# Antibody Fv substitutions against a Lactobacillus bacteriocin immunity protein

The target was a bacteriocin immunity protein from Lactobacillus.

Target sequence: MRLKQSLKEILEKVTLKNEAEQDLVNQAIVELDKGEYEPKVQKQLRDAFNKLVLQGKISKEGLSFFEELSKPNFDVDLALSSMTWFN

Starting Fv, numbered sequentially along each chain: VH: QVQLVQSGAEVKKPGSSVKVSCKASGYTIIYGKMHWVRQAPGQGLEWMGWINPVNGKTQYNEKFKGRVTITADKSTSTAYMELSSLRSEDTAVYYCARSFAGIYYWGQGTTVTVSS VL: DIQMTQSPSSLSASVGDRVTITCKASQNIDNYLAWYQQKPGKAPKSLISSANTLQSGVPSRFSGSGSGTDFTLTISSLQPEDFATYFCQQSNSFPWTFGQGTKVEIK

Structure prediction before any mutation:
């Protein structure tokens, strides 16, 4: 049986080359440190990345992260992945 | 408006160490990576490394690996760069730089002079 | 390390001229390229990120183009305040590396 990682634990393993995208991830980590509700923070982060997509400002890595973030089993599926931006 | 204020100029002897500080002021959101870049007299810019202040991860230019240590103190919104075993070739202006909302902010620079 | 080569190393130009500076990466860096302006005794100032994204507060006469290995900074009508040294920088791979700079001087 695999233990579920918290959203904070997962986001702390994310390193994106695009600094504006990493800033969004880091902001989400800070909100989680303050005790904010995880589903709320995840939605806010997903919405922020979706905005970048709509503006044509998303990187290849950022799009891949956004797609994983939008999956129902994000915390489990990403832990099993070999994504270059996830360590 | 974010401002990055660096510590003052330093004159050092070869073999010693220097620690430069970089304090973010104004708006207190400190979740962007902090980079350190130096520029020797009459030369181009050289990236030294970064720290991610929210998780403590660092990345160093291998040229400086073993001599450079980058740290951050979230409670004071301050990052530090320490360079050890100084040589005359380390004479340069040292800059901190941070991205926030797609805008890069640079400190004013700290001149470090290494002479015997 | 990714080598960043700027051309030319220096140029002389008059106010109102169109100025073009090129930057070539030794390998593919997608769009992970930035442009900076630096005046003597001052910190660099960010102009362009992600190859073509103009930074806030930067005049619209500055533009960037390119992807992969070949990039261009253009100043459509040079102004007196634009006499400076310009650097490109890649952020695709560590270590970050900068071009050697292009000095834009008064003719």
């Amino acid at each position: 049986m695999r233990l579920k990682q918290s959203l904070k634990e997962i986001l702390e393993k994310v390193t994106l080359k695009n600094e504006a995208e990493q800033d969004l991830v880091n902001q989400a980590i800070v909100e989680l440190d303050k005790g904010e509700y995880e589903p709320k923070v995840q939605k806010q982060l997903r919405d922020a990345f979706n905005k970048l997509v709509l503006q044509g400002k998303i990187s290849k890595e950022g799009l891949s992260f956004f797609e994983e973030l939008s999956k129902p089993n994000f915390d489990v599926d990403l832990a099993l992945s070999s994504m270059t931006w996830f360590n | 408006q974010v401002q990055l204020v660096q510590s003052g100029a330093e004159v050092k002897k070869p073999g010693s160490s220097v620690k430069v500080s970089c304090k973010a002021s104004g708006y207190t959101i400190i979740y962007g990576k902090m980079h350190w870049v130096r520029q020797a007299p009459g030369q181009g810019l050289e990236w030294m490394g970064w720290i991610n202040p929210v998780n403590g991860k660092t990345q160093y230019n291998e040229k400086f690996k073993g001599r450079v240590t980058i740290t951050a103190d979230k409670s004071t919104s301050t990052a530090y760069m320490e360079l050890s075993s100084l040589r005359s070739e380390d004479t340069a202006v040292y800059y901190c730089a941070r991205s926030f909302a797609g805008i890069y902010y640079w400190g004013q620079g700290t001149t470090v002079t290494v002479s015997s | 390390d990714i080598q960043m080569t700027q051309s030319p190393s220096s140029l002389s130009a008059s106010v109102g001229d169109r100025v073009t500076i090129t930057c070539k990466a030794s390998q593919n860096i997608d769009n992970y390229l930035a442009w900076y302006q630096q005046k003597p005794g001052k910190a660099p100032k960010s102009l362009i990120s992600s190859a073509n994204t103009l930074q806030s507060g930067v005049p619209s006469r500055f533009s960037g183009s390119g992807s992969g290995t070949d990039f261009t900074l253009t100043i459509s009508s040079l102004q007196p305040e634009d006499f400076a040294t310009y650097f490109c920088q890649q952020s695709n791979s560590f270590p970050w590396t900068f071009g050697q700079g292009t000095k834009v001087e008064i003719k």

All structures and binding outcomes described here were computed rather than measured.

## Light-chain N92R

Light-chain N92R, in CDR-L3, ranked lower than the starting design. The asparagine had hydrogen-bonded to K17, in a target loop, partly through backbone atoms. Arginine lost that bonding and placed a positive charge beside the lysine, while light-chain Y32 stopped resting against K17. Repulsion and the missing hydrogen bonds probably both contributed.

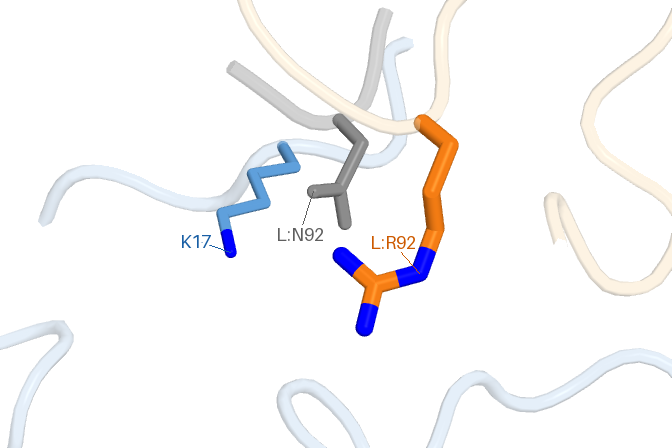
Light-chain N92R beside target K17, with the old side chain in gray, the new one in orange and the target in blue. Each close-up shows one of several predicted models, with close polar atoms joined by dashes; only those that persist from model to model count as bonds in the text.

## Light-chain S91R

Light-chain S91R, one position earlier in CDR-L3, was a poorer predicted binder than the starting design. Serine had only grazed target K17. Arginine reached toward target E19 as well, but touched both lightly and formed no salt bridge. The larger, charged side chain apparently gained nothing to offset the cost of accommodating it.

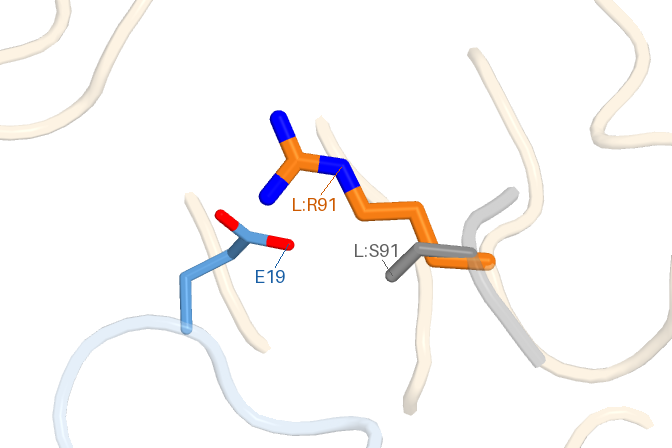
Light-chain S91R with target E19.

## Heavy-chain G32A, K33R and I103L

With heavy-chain G32A, K33R and I103L together, computed binding went up, and all three were carried forward. In CDR-H1, heavy-chain K33 had formed a salt bridge with E19 on a target helix. Arginine kept the bridge, added hydrogen bonds to the backbone of target L16 and K17, and lay against target Q22. Heavy-chain S99 also gained a hydrogen bond and close contact with E19.

Heavy-chain position 32 skimmed target D23 before and after, and position 103, in CDR-H3, had no stable target contact in either form. Arginine's guanidinium group can serve several acceptors at once, which makes K33R a plausible source of the gain, but no variant isolated it.

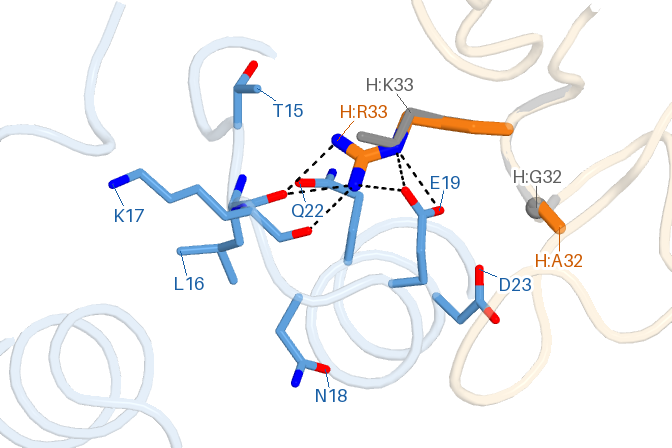
Heavy-chain K33R and G32A with target T15, L16, K17, N18, E19, Q22 and D23.

## Heavy-chain I30T

Heavy-chain I30T, in CDR-H1, ranked higher and became the best design so far. Isoleucine had leaned on V30 of the target helix, whereas the smaller, more polar threonine made no lasting target contact. The hydrogen bond from heavy-chain S99 to target E19 also disappeared. These contact losses did not explain the predicted gain.

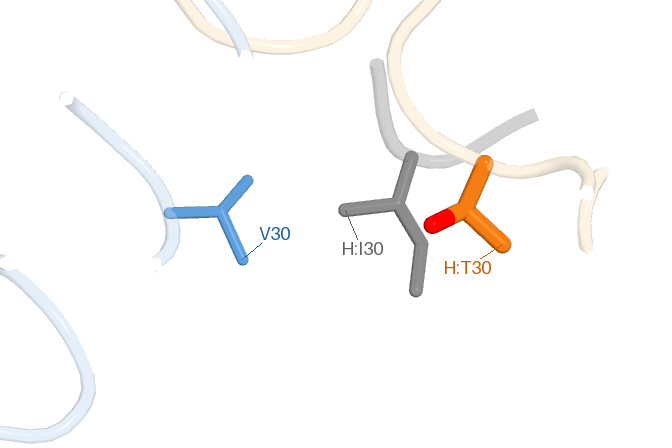
Heavy-chain I30T with target V30.

## Light-chain S91Y

Light-chain S91Y was computed to be unfavorable against the best design so far. The CDR-L3 serine had no consistent target contact in that design, and tyrosine only brushed target K17 and N18. Heavy-chain S99 regained its hydrogen bond to target E19 and light-chain Y32 returned to K17, but heavy-chain Y31 lost contact with target V30. As with arginine, added bulk here found no firm partner.

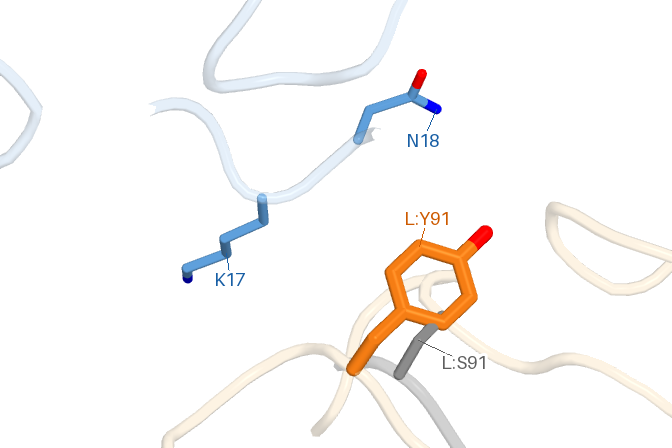
Light-chain S91Y with target K17 and N18.

## Heavy-chain P53T

Heavy-chain P53T, in CDR-H2, gave a predicted loss. Neither residue engaged the target steadily. Elsewhere, heavy-chain Y31 and H35 lost their packing against target V30 and E19, respectively, although heavy-chain S99 bonded to E19 and light-chain Y32 met target K17. Proline restricts the backbone, so it may have helped shape the loop between heavy-chain N52 and V54, both of which contacted target N26.

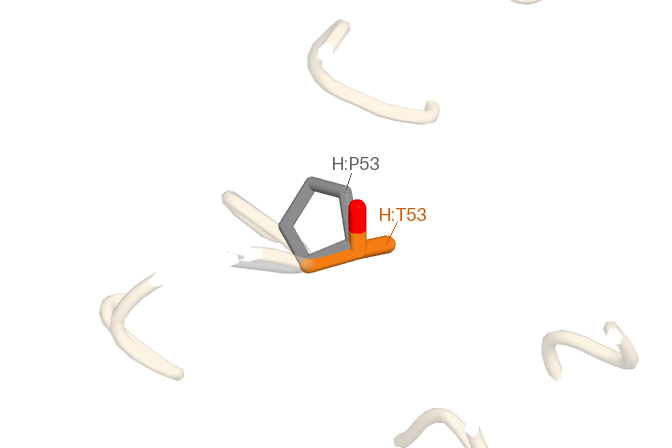
Heavy-chain P53T, with no target residue near enough to be drawn.

## Heavy-chain K57E

Computed binding went down with heavy-chain K57E, in CDR-H2. Lysine had made only glancing contact with target E12, K13, T15 and the C-terminal N87. Glutamate hydrogen-bonded to T15 and N87 and sat against T15, while heavy-chain H35 lost its packing with target E19. Reversing the charge near the acidic E12 may have cost more than the new hydrogen bonds supplied.

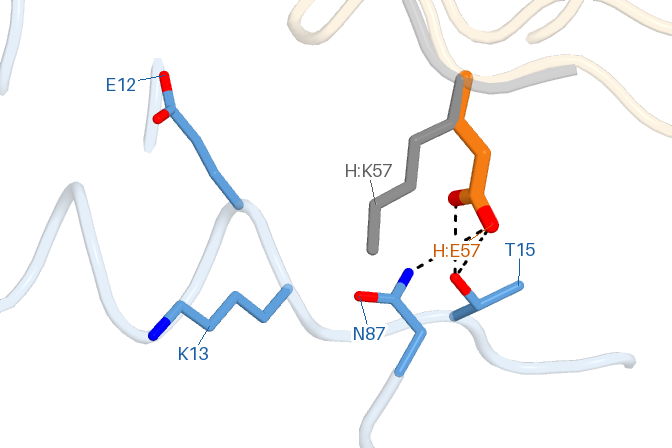
Heavy-chain K57E with target E12, K13, T15 and N87.

## Heavy-chain S99D

Heavy-chain S99D, in CDR-H3, ranked far lower than the best design so far. Serine had sat directly against target E19, whereas aspartate made only marginal contact with E19 and D23. A carboxylate facing this acidic part of the target helix would be expected to repel it, which probably accounted for the large predicted loss.

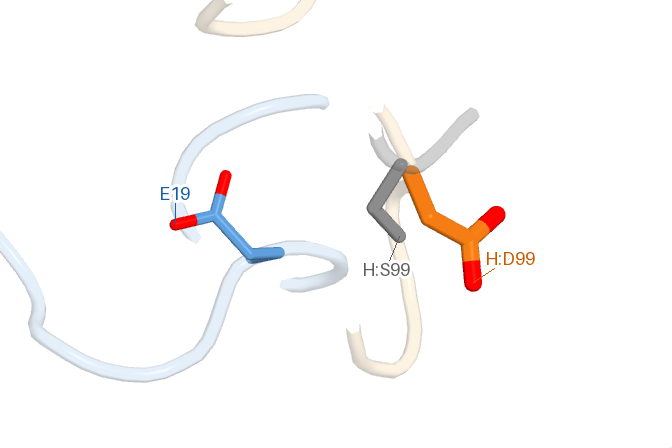
Heavy-chain S99D with target E19.

## Heavy-chain V54P

Heavy-chain V54P was a poorer predicted binder. Like valine, proline at this CDR-H2 position nestled against target N26 and I29. Heavy-chain S99 gained a hydrogen bond to target E19 and light-chain D30 a salt bridge to target K60, while heavy-chain H35 lost its packing with E19. The contacts offered no clear explanation, though another proline directly after heavy-chain P53 could have strained the loop.

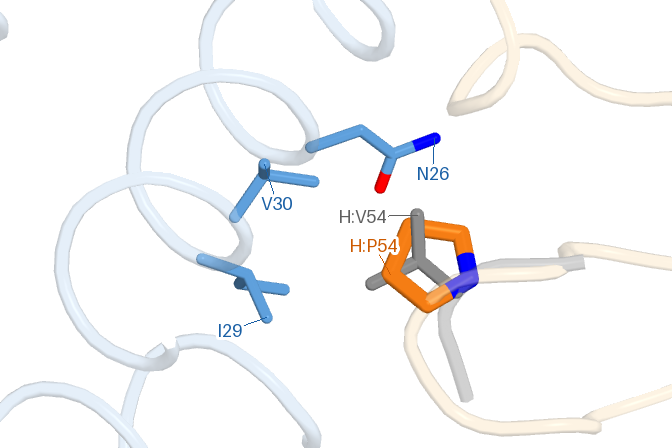
Heavy-chain V54P with target N26, I29 and V30.

## Heavy-chain P53T with light-chain S91Y and P95T

The variant combining heavy-chain P53T with light-chain S91Y and P95T ranked lower. None of these positions held a stable target contact before or after. Elsewhere, heavy-chain R33 settled against target E19, heavy-chain K57 hydrogen-bonded to target T15, and light-chain F94 also met T15. Those additions did not explain the outcome. P53T and S91Y had each been unfavorable alone, so the effect of P95T, in CDR-L3, remained unknown.

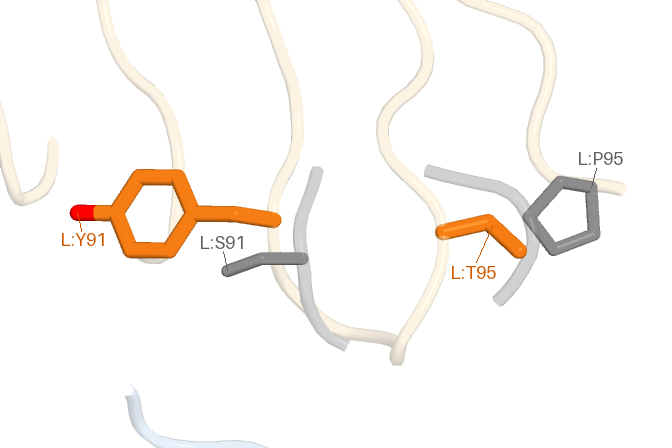
Light-chain S91Y and P95T, with no target residue near enough to be drawn.

## Heavy-chain K57R

Heavy-chain K57R left computed binding about the same and was not carried forward. Arginine replaced the lysine's slight contacts with hydrogen bonds to the backbone of target E12 and N87. Set beside K57E, this suggested that keeping a positive charge in this part of CDR-H2 mattered more than adding hydrogen bonds.

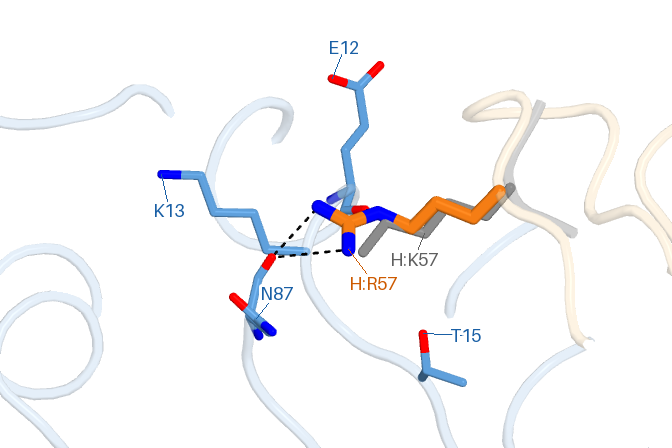
Heavy-chain K57R with target E12, K13, T15 and N87.

## Heavy-chain K57Y

Heavy-chain K57Y produced a predicted loss. Of the target residues that lysine had skimmed, tyrosine reached only T15, and faintly. Heavy-chain S99 recovered its hydrogen bond to target E19, while heavy-chain H35 no longer pressed against that residue. Both the neutral and the acidic replacement had now ranked below lysine, consistent with a preference for a basic side chain near target E12.

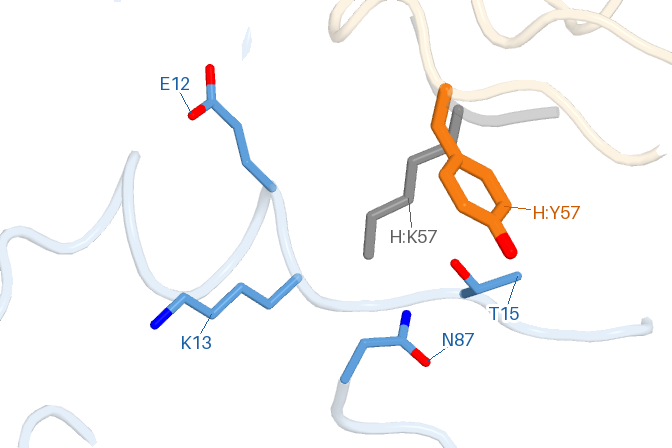
Heavy-chain K57Y with target E12, K13, T15 and N87.

## Heavy-chain N55D

Heavy-chain N55D, in CDR-H2, was computed to be unfavorable. Asparagine had rested against target E12 and hydrogen-bonded to its backbone, but aspartate kept only a slight contact. Although similar in shape, aspartate lacks the amide hydrogen-bond donor and brings a negative charge toward the glutamate, either of which could explain the result. New contacts from light-chain D30 to target K60 and light-chain Y32 to target K17 evidently did not compensate.

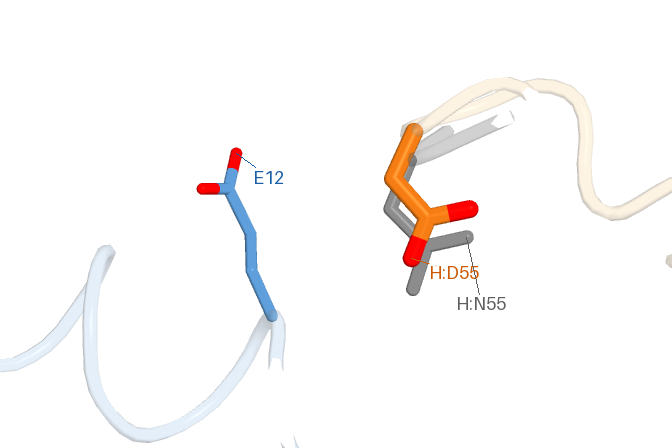
Heavy-chain N55D with target E12.

## Light-chain N52S, S91K and N92D

Computed binding fell sharply with light-chain N52S, S91K and N92D together. Light-chain position 52, in CDR-L2, had no steady hold on the target in either form. In CDR-L3, the new lysine grazed target K17 and E19, where serine had made no lasting contact, and the aspartate retained asparagine's backbone hydrogen bond to K17. Light-chain D30 gained a salt bridge to target K60.

These modest changes did not account for the size of the predicted loss. S91K fitted the pattern of larger residues faring poorly at that position, but its share could not be separated from the others.

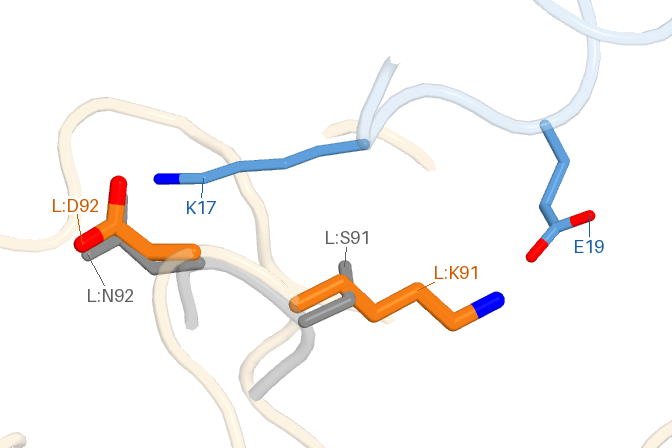
Light-chain N92D and S91K with target K17 and E19.

## Heavy-chain N52T and N55V with light-chain Y32D

Heavy-chain N52T and N55V with light-chain Y32D made a far poorer predicted binder. In CDR-H2, threonine lost the asparagine's hydrogen bond to target N26, and valine stayed against target E12 without bonding to its backbone. In CDR-L1, aspartate gave up the tyrosine's contact with S59 in a target loop.

Heavy-chain R33 also lost its bond to the target K17 backbone, and heavy-chain H35 its packing with target E19. Heavy-chain S99 bonded to E19 and light-chain D30 paired with target K60, but the combined losses probably outweighed these gains. No single substitution could be blamed.

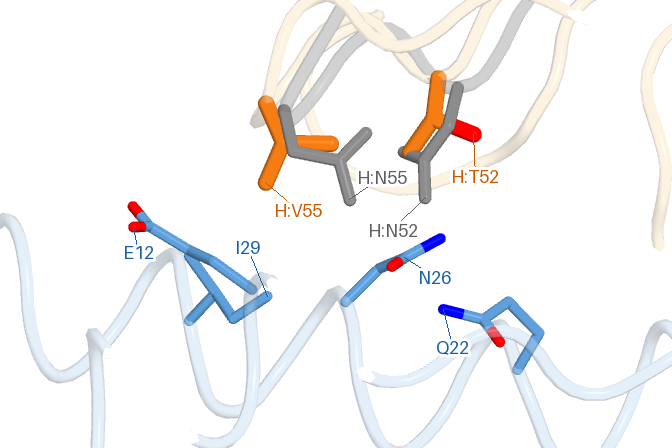
Heavy-chain N55V and N52T with target E12, Q22, N26 and I29.

## Heavy-chain S99I

Heavy-chain S99I gave a predicted gain over the best design so far and was carried forward. Isoleucine, like serine, lay against target E19, and the neighboring heavy-chain F100 gained contact with target D23. A branched nonpolar side chain may have fitted the aliphatic part of E19 more closely and helped position CDR-H3, without the charge conflict expected from aspartate.

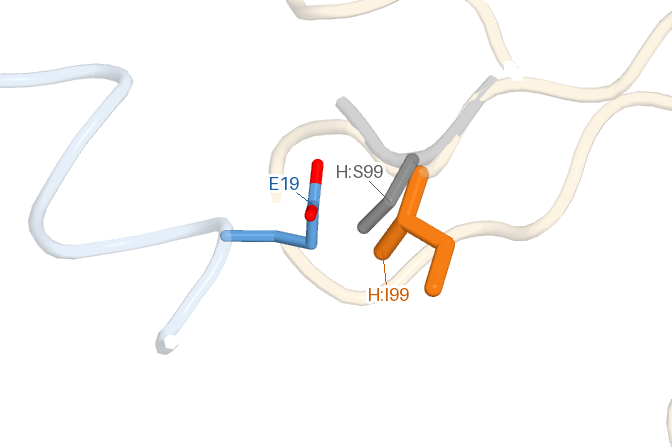
Heavy-chain S99I with target E19.

## Light-chain F94Q

Light-chain F94Q, in CDR-L3, ranked lower than the design carrying heavy-chain S99I. Phenylalanine had leaned against target K17, while glutamine made no persistent target contact. An aromatic ring can cover the long hydrocarbon portion of a lysine, and losing that surface was the likely cost.

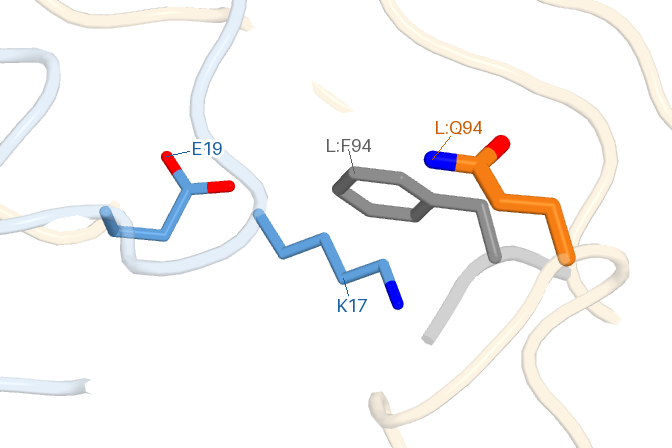
Light-chain F94Q with target K17 and E19.

## The final design

The best design overall carried heavy-chain I30T, G32A, K33R, S99I and I103L, with the light chain unchanged. It ranked far higher than the starting design, and its interface was predicted with confidence.

Final sequences: VH: QVQLVQSGAEVKKPGSSVKVSCKASGYTITYARMHWVRQAPGQGLEWMGWINPVNGKTQYNEKFKGRVTITADKSTSTAYMELSSLRSEDTAVYYCARIFAGLYYWGQGTTVTVSS VL: DIQMTQSPSSLSASVGDRVTITCKASQNIDNYLAWYQQKPGKAPKSLISSANTLQSGVPSRFSGSGSGTDFTLTISSLQPEDFATYFCQQSNSFPWTFGQGTKVEIK

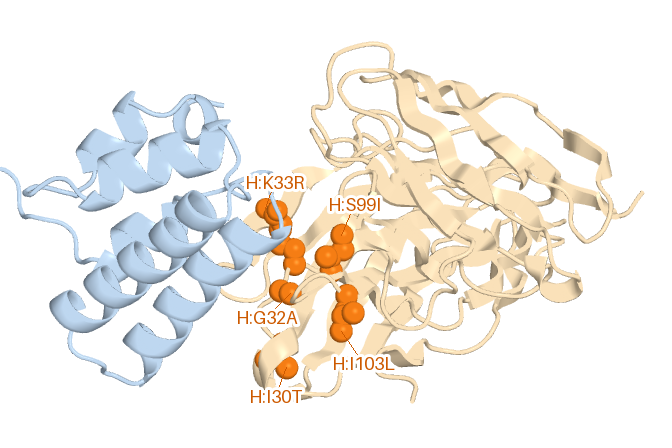
The final complex, with the target in pale blue, the binder in pale orange and side chains that differ from the start as orange spheres.

## What this target wants from a binder

The predictions favored surrounding target E19 with both polar partners and nonpolar surface. Heavy-chain R33 supplied a salt bridge while also bonding to the target L16 and K17 backbone, and heavy-chain H35 supplied a hydrogen bond. Heavy-chain I99 and light-chain W96 provided packing. Aspartate at heavy-chain 99 was strongly disfavored.

Along the same target helix, the modelled interface relied on aromatic heavy-chain Y31 across D23, N26, Q27 and V30, with heavy-chain F100 against D23. Heavy-chain N52 hydrogen-bonded to target N26, and heavy-chain V54 covered N26 and I29. Near target E12, the predictions favored a neutral amide at heavy-chain 55 and lysine or arginine at heavy-chain 57, with acids disfavored at both.

In the target loop, heavy-chain W50 met T15, and light-chain S93 and F94 met K17. The predictions favored an aromatic ring at light-chain 94, a small serine at light-chain 91 and avoiding arginine at light-chain 92. They also favored keeping heavy-chain P53 and V54. Extra hydrogen bonds or a salt bridge to target K60 appeared in several lower-ranked variants, so added contacts alone were an unreliable guide to predicted binding.